Engineer: The target is an EthD domain-containing protein from Actinomycetes, possibly just one domain of it: MSYKIVAFLAKREGLSMEDFVDYYENRHVPLVLGLPETPNSYVRNYIEPSGDDIEFDVISELRFDDEGAYKRWIAAMFAPNSGIPEDEDQFLDRRRTRSHVVRECPISSVQ

Our starting design is a 64-residue minibinder: SMSLEEELRRIARRVAEFGYLRIGAVELVRIRLNAEGITDEEAIERIGRRLYDEAIRELEEEEQ

Here is the predicted structure of the unmutated complex.
Amino acid sequence: MSYKIVAFLAKREGLSMEDFVDYYENRHVPLVLGLPETPNSYVRNYIEPSGDDIEFDVISELRFDDEGAYKRWIAAMFAPNSGIPEDEDQFLDRRRTRSHVVRECPISSVQ
Amino acid sequence: SMSLEEELRRIARRVAEFGYLRIGAVELVRIRLNAEGITDEEAIERIGRRLYDEAIRELEEEEQ
């Protein structure tokens, strides 16, 4: 059974959506994937403009083998000199970040 | 120097500020307590959850 996290992230004030996406994809993701513990899957879903008052700009999905793998990843992310918390300050409004463990219920398409 | 209790509060607060899960805070608290020779898992989970929940409340009060 996989362990799935969904994170709701907001871009830092003063950053354009284009620059936010560029930083996340080309600076932050490589840094995360360079850690000794990494998710099995890491998908960023950038929210398209709609005119609605939405509190966040991207929904990121992360998968791990189990809860233990998630815990090891968190330990790596917050390890001294990982650089991750400092890098998040470059592009995220981290006070608006929220994460949840989710259970996926896909459409049954086995046929 | 910072007391152990103060260190644990700081750990839990960082996890909460960054929007990560309570179980992540508990894990970091466990690592720190294990370094002091404390391995009672029930106590560690209780402490970690409490400190994280307190940090969440503090952050919410600061936003008002």
């Amino acid at each position: 059974m996989s362990y799935k996290i969904v994170a709701f992230l907001a871009k830092r004030e003063g950053l354009s959506m284009e620059d936010f996406v560029d930083y996340y994809e080309n600076r932050h993701v490589p840094l995360v994937l360079g850690l000794p513990e990494t998710p099995n899957s890491y998908v960023r879903n950038y929210i398209e403009p709609s005119g609605d008052d939405i509190e966040f700009d991207v929904i990121s999905e992360l998968r791990f083998d189990d809860e233990g793998a998630y815990k090891r990843w968190i330990a790596a992310m917050f390890a001294p000199n990982s650089g991750i918390p400092e890098d998040e300050d470059q592009f995220l409004d981290r006070r608006r970040t929220r994460s949840h463990v989710v259970r996926e219920c896909p459409i049954s398409s086995v046929q | 120097s910072m007391s152990l209790e103060e260190e644990l509060r700081r750990i839990a607060r960082r996890v909460a500020e960054f929007g990560y899960l309570r179980i992540g805070a508990v894990e970091l608290v466990r690592i720190r307590l294990n370094a002091e020779g404390i391995t009672d898992e029930e106590a560690i989970e209780r402490i970690g959850r409490r400190l994280y929940d307190e940090a969440i409340r503090e952050l919410e009060e600061e936003e008002q």

What is the site like?

Analyst: The target offers a helical, hydrophobic patch around Ile74 and Phe78, bordered by Lys71, Glu88, Arg94 and Arg95, and a strand carrying Ser99. The binder meets it with its first two helices and the loop between them. Residues we mention above 64 are the target's; the rest are the binder's. All structures and binding changes here are computed, with no measurement to confirm them.

Engineer: Leu59, in the binder's third helix, grazes Arg95. Would L59V disrupt binding?

Analyst: No, predicted binding looks undisturbed. Valine makes no lasting contact with the target, suggesting that leucine contributes little there. We keep the starting design as the parent.

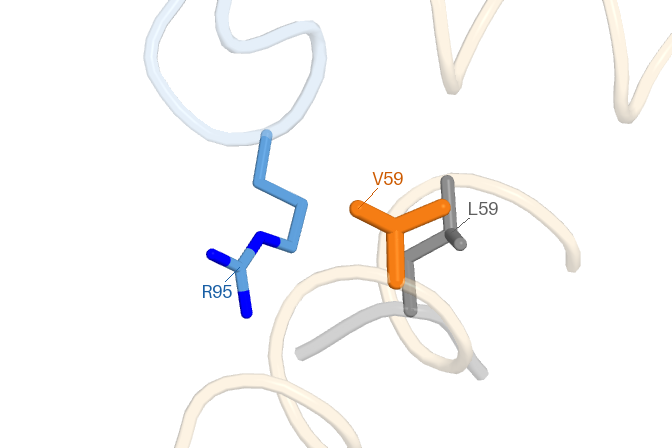
L59V near Arg95, with the old side chain gray, the new one orange and target residues blue. These views use one predicted model apiece and draw its polar contacts as dashes; the text goes by what most predictions agree on, which may be fewer bonds.

Engineer: In the first helix, Arg14 brushes Phe78 and Pro85, while Phe18 lies against both, plus Glu88 and Arg94. Is R14E with F18R something I'd regret ordering?

Analyst: No, predicted binding improves greatly, and this becomes the parent. Glu14 rests against Phe78. Arg18 still reaches Phe78, Pro85 and the like-charged Arg94, adding salt bridges to Glu88 and Asp89 and a hydrogen bond to Pro85's backbone. Arginine's long stem and charged tip plausibly suit this greasy-to-acidic boundary, though neither mutation is isolated.

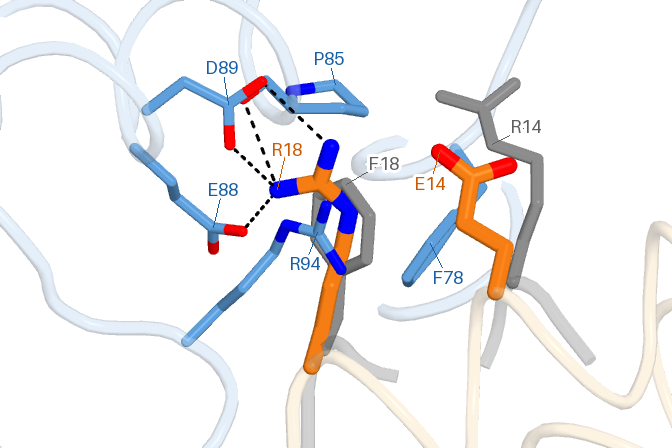
F18R and R14E with target Phe78, Pro85, Glu88, Asp89 and Arg94.

Engineer: Arg18 holds those salt bridges, Gly24 in the second helix skims Tyr70 and Ile74, and Glu63 skims Arg95. Are R18M, G24I and E63D together likely to be harmful?

Analyst: Yes, the prediction is far worse, with no reliable placement of the binder. Methionine cannot form salt bridges and isoleucine may crowd the target's helix, but the blame can't be divided.

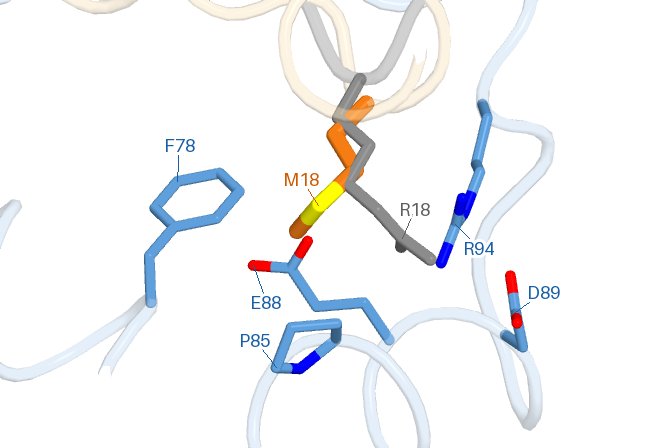
R18M with target Phe78, Pro85, Glu88, Asp89 and Arg94.

Engineer: Would E14R with R18S disrupt binding? They replace the glutamate against Phe78 and the arginine reaching Glu88 and Asp89.

Analyst: Yes, predicted binding is badly disrupted. Arg14 touches Phe78 and Pro85, while Ser18 manages only a hydrogen bond to Arg94. Serine is probably too short to cover this surface, although reverting position 14 may also cost something.

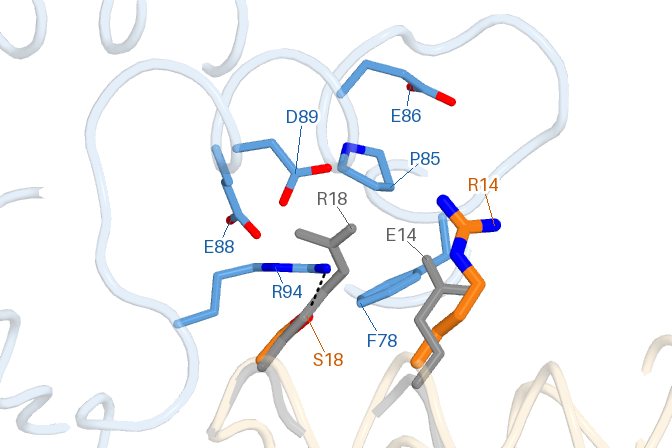
R18S and E14R with target Phe78, Pro85, Glu88, Asp89 and Arg94.

Engineer: Gly24 only skims Tyr70 and Ile74. Would I regret G24A alone?

Analyst: No, it improves predicted binding and becomes the parent. Ala24 nestles against Ile74. Its methyl likely fills a small gap, and alanine favors a helix more than glycine does. The gain comes despite lost loop contacts, including Gly19's backbone-to-backbone hydrogen bond with Ser99.

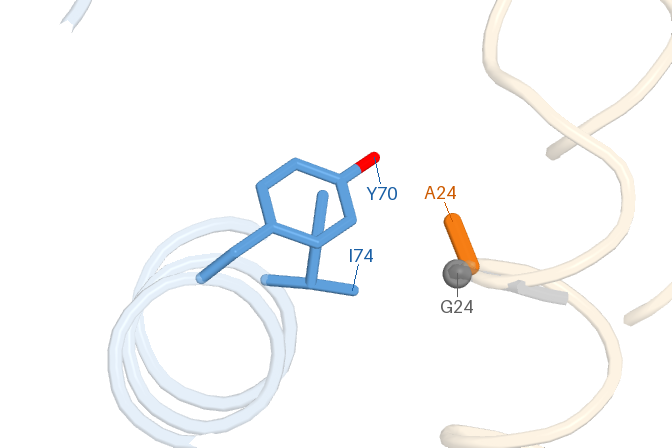
G24A with target Tyr70 and Ile74.

Engineer: In the loop, Gly19's backbone still has a hydrogen bond to Ser99, and Tyr20 covers Ile74 and Phe78 while bonding to Glu88. Ala24 meets Ile74. Is combining G19E, Y20M and A24E harmful?

Analyst: Yes, likely very harmful, and no trustworthy complex emerges. Losing the ring, stiffening the loop or putting a charge against Ile74 could each be responsible.

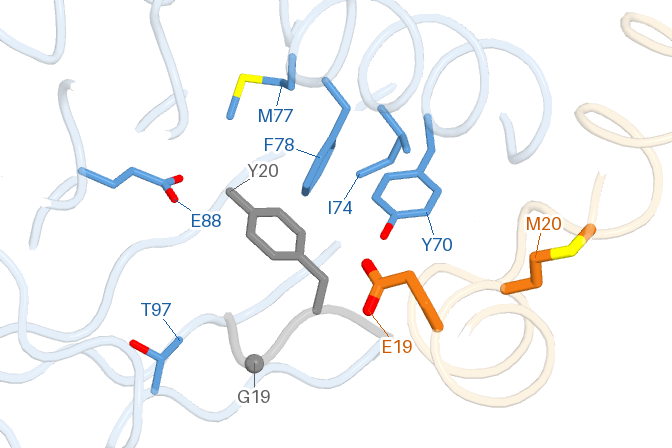
Y20M and G19E, laid onto the parent's pose, with target Tyr70, Ile74, Met77, Phe78, Glu88 and Thr97.

Engineer: Would Y20V with A24L disrupt binding? Both current residues touch Ile74, and Tyr20 also reaches Phe78 and Glu88.

Analyst: Yes, severely in the prediction, which leaves the binder's position uncertain. Valine may underfill the ring's space while leucine overfills alanine's, so hydrophobicity alone seems insufficient.

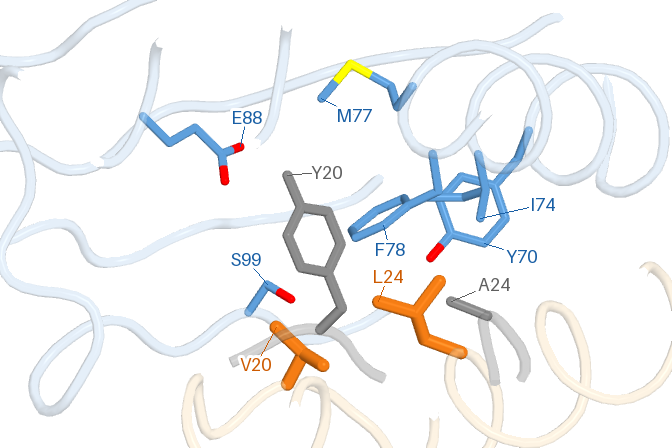
Y20V and A24L with target Tyr70, Ile74, Met77, Phe78 and Glu88.

Engineer: Val15 lightly touches Phe78, Glu17 grazes Arg94 and Arg95, and Glu27 leans on Lys71. Would I regret ordering V15A, E17Q and E27Q together?

Analyst: Probably; predicted binding gets much worse. Ala15 and Glu14 both lose Phe78, and Gln17 stays marginal. Gln27 adds Ile74 and a hydrogen bond to Lys71's backbone. Thinner coverage of Phe78, or removing acids near positive target residues, may outweigh that.

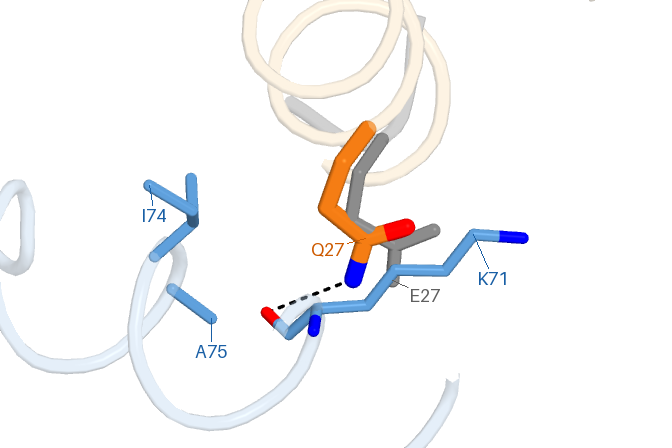
E27Q with target Lys71, Ile74 and Ala75.

Engineer: Arg18 bridges to Glu88 and Asp89, and Tyr20 spans Ile74, Phe78 and Glu88. Is R18K with Y20V likely to hurt?

Analyst: Yes, a large loss is predicted, without a convincing binding mode. Lysine keeps the charge but lacks arginine's broad hydrogen-bonding tip. However, Val20 appears in another poor variant, so lysine may not be the cause.

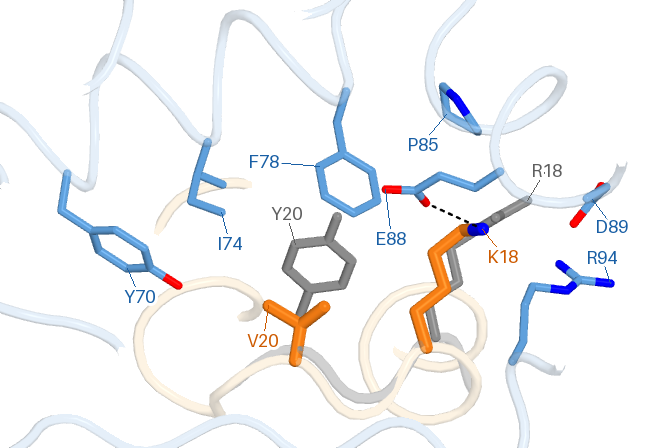
R18K and Y20V with target Ile74, Phe78, Pro85, Glu88, Asp89 and Arg94.

Engineer: Would R18Y with E27Q disrupt binding, given Arg18's salt bridges and Glu27's contact with Lys71?

Analyst: Yes, modelled binding drops sharply. Tyr18 retains Phe78, Pro85 and Arg94 but none of the polar bonds, and Gln27 still touches Lys71. Both mutations remove a charge complementary to the target, so either could matter.

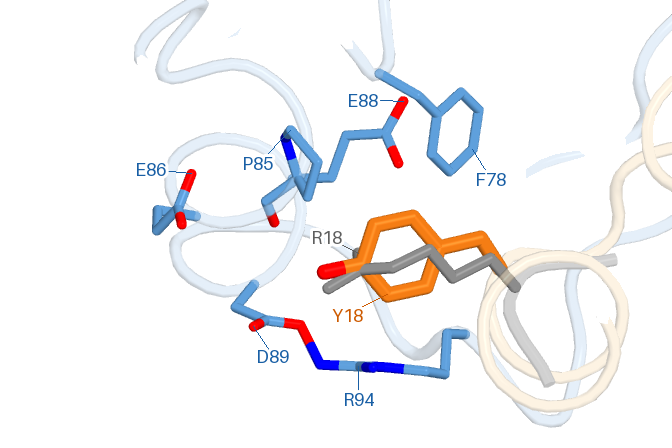
R18Y with target Phe78, Pro85, Glu88, Asp89 and Arg94.

Engineer: Glu17 sits loosely by Arg94 and Arg95, Glu27 meets Lys71, and Leu28 covers Ile74 and Phe78. Would I regret E17P, E27I and L28I together?

Analyst: Probably; the prediction is much worse and yields no dependable arrangement. Proline could distort the first helix, and two beta-branched residues could strain the second, but there are no contacts to test either idea.

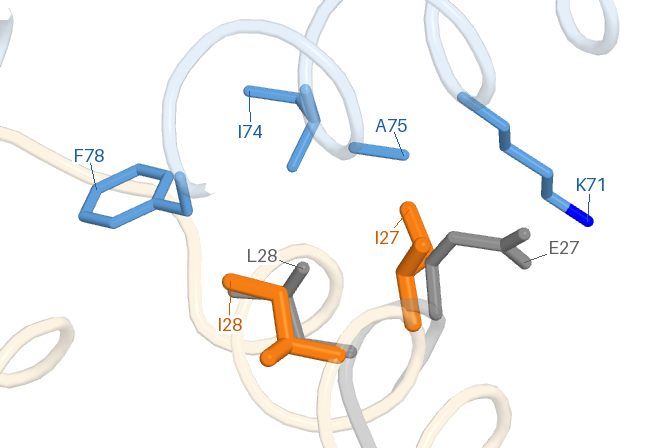
L28I and E27I with target Lys71, Ile74, Ala75 and Phe78.

Engineer: Tyr20 contacts Ile74, Phe78 and Glu88, while Leu59 brushes Arg95. Is Y20H with L59H harmful?

Analyst: Yes, likely very harmful. His20 keeps only Phe78. His59 settles against Arg95, Glu17 gains a salt bridge to Arg94, and Gly19 regains its backbone pairing with Ser99. Even so, a smaller, more polar ring probably covers the hydrophobic patch too poorly.

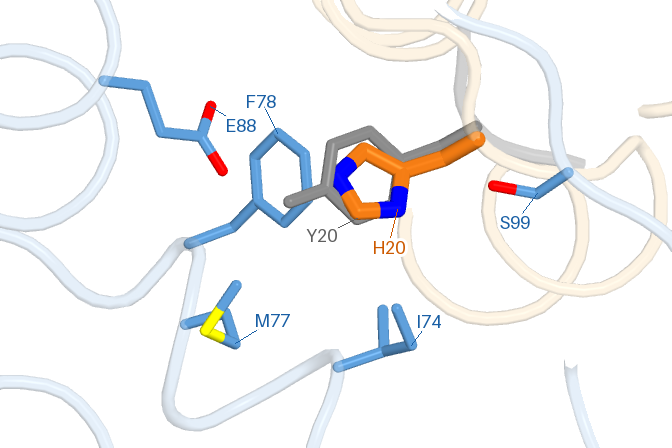
Y20H with target Ile74, Met77, Phe78, Glu88 and Ser99.

Engineer: Glu17 makes only glancing contact with Arg94 and Arg95. Would E17D alone disrupt binding?

Analyst: No, computed binding is about the same, so the parent stays. Asp17 forms a salt bridge with Arg94, but such pairs can gain little over being surrounded by water.

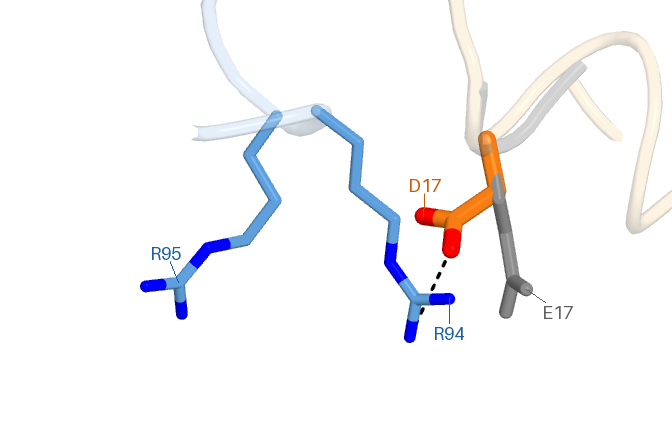
E17D with target Arg94 and Arg95.

Engineer: Would I regret combining E17D, Y20F and L21P? Glu17 grazes those arginines, Tyr20 touches Ile74 and Phe78 and bonds to Glu88, and Leu21 lies against Ser99 and His100.

Analyst: No, predicted binding improves, and all three enter the parent. Phe20 gives up the Glu88 bond but contacts Trp73, Ile74 and Phe78. Pro21 skims Tyr70 and Ser99, Asp17 skims Arg94, and Gly19 pairs with Ser99's backbone again. Arg18 loses Asp89 and shifts its backbone hydrogen bond from Pro85 to Met77. Since E17D alone is neutral, the gain probably comes from a better-seated ring, a stiffer loop, or both.

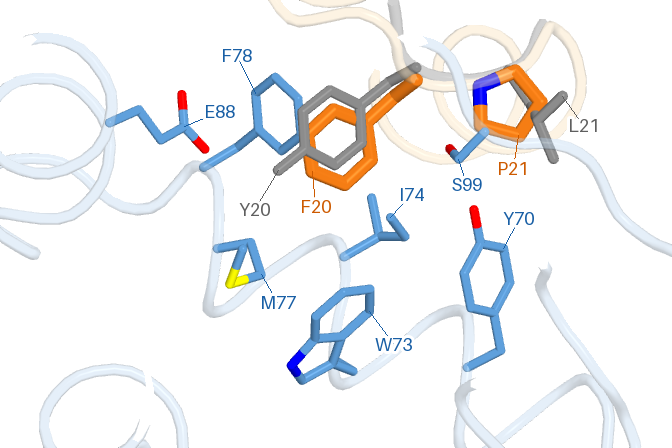
Y20F and L21P with target Tyr70, Trp73, Ile74, Met77, Phe78, Glu88 and Ser99.

Engineer: Glu14 rests against Phe78, Gly19 pairs with Ser99, and Glu63 brushes Arg95. Are E14D, G19Q and E63K together harmful?

Analyst: Yes, likely harmful. Asp14 hardly reaches Phe78. Gln19 touches Thr97 and bonds to Arg98 and Ser99, but loses the backbone-to-backbone pairing. Lys63 brings positive charge near Arg98. Any of these might explain the decline.

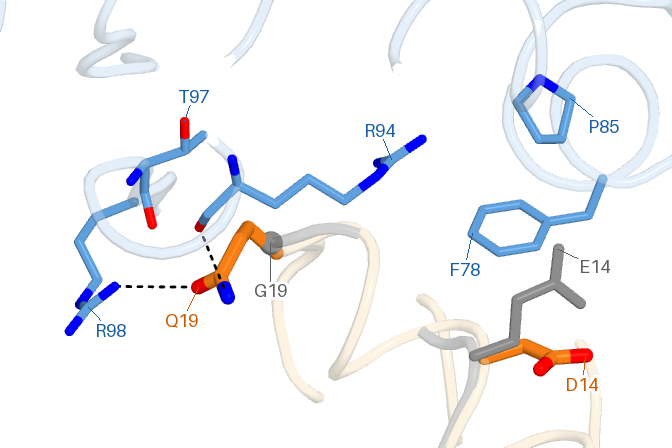
G19Q and E14D with target Phe78, Pro85, Arg94, Thr97 and Arg98.

Engineer: Val15 and Leu28 both touch Phe78, and Leu28 also meets Ile74. Would V15I with L28H disrupt binding?

Analyst: Yes, predicted binding falls steeply, and the binder finds no clear position. Polar histidine probably suits that hydrophobic patch poorly, though the larger isoleucine could also interfere.

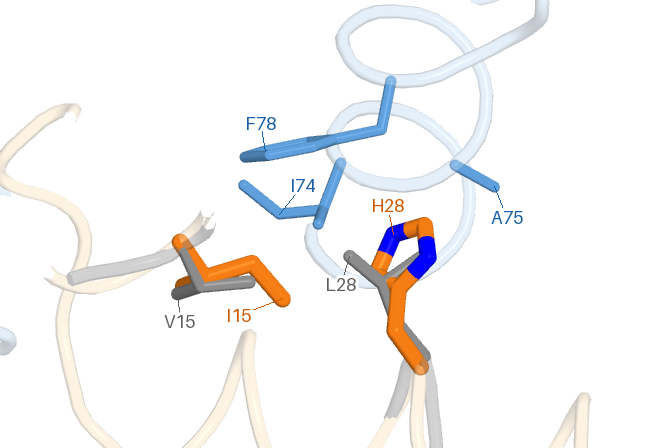
L28H and V15I with target Ile74, Ala75 and Phe78.

Engineer: Val15, Arg18 and Phe20 all contact Phe78. Arg18 also bonds to Met77 and Glu88, and Phe20 reaches Trp73 and Ile74. Would I regret V15L, R18F and F20Y together?

Analyst: Probably; predicted binding gets far worse. Leu15 keeps Phe78, and Tyr20 regains the Glu88 bond but loses Trp73. Phe18 touches Pro85, Glu88 and Arg94, without Phe78 or arginine's polar bonds. That loss is a plausible cause, though not isolated.

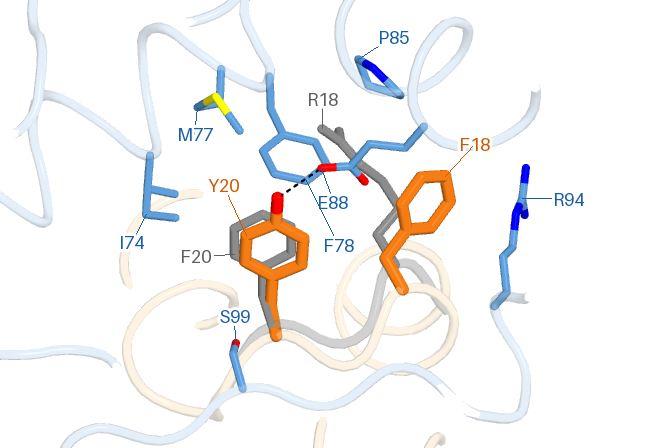
R18F and F20Y with target Ile74, Met77, Phe78, Pro85, Glu88 and Arg94.

Engineer: Which design comes out best?

Analyst: The one carrying R14E, E17D, F18R, Y20F, L21P and G24A, predicted to bind far better than the start, with a confidently modelled interface: SMSLEEELRRIAREVADRGFPRIAAVELVRIRLNAEGITDEEAIERIGRRLYDEAIRELEEEEQ

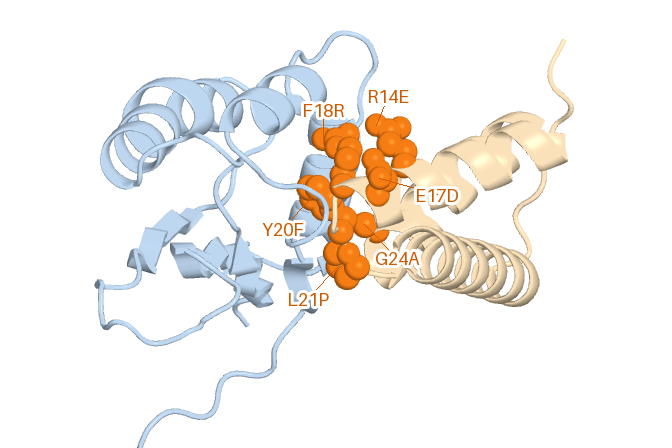
The final complex, with the target pale blue, the binder pale orange and side chains that differ from the start as orange spheres.

Engineer: So what does this target want from a binder?

Analyst: The predictions favor close coverage of the target's Ile74 and Phe78: phenylalanine at binder position 20, valine at 15, leucine at 28 and a small alanine at 24, the only gain traced to a single mutation. They favor arginine at 18, lying across Phe78 and pairing with Glu88, and glycine at 19, bonded to Ser99's backbone, with proline accepted at 21. Glutamates at 14 and 27 remain beside Phe78 and Lys71. Positions 17 and 59 tolerate the conservative swaps tried alone.

They disfavor variants that replace Arg18, put bulk at 24, place smaller or more polar residues at 20, make 28 polar, or remove the acid at 27. Those mutations all come in combinations, so each warning is an inference. Extra contacts around the rim don't appear to compensate for a poorer fit over the hydrophobic patch.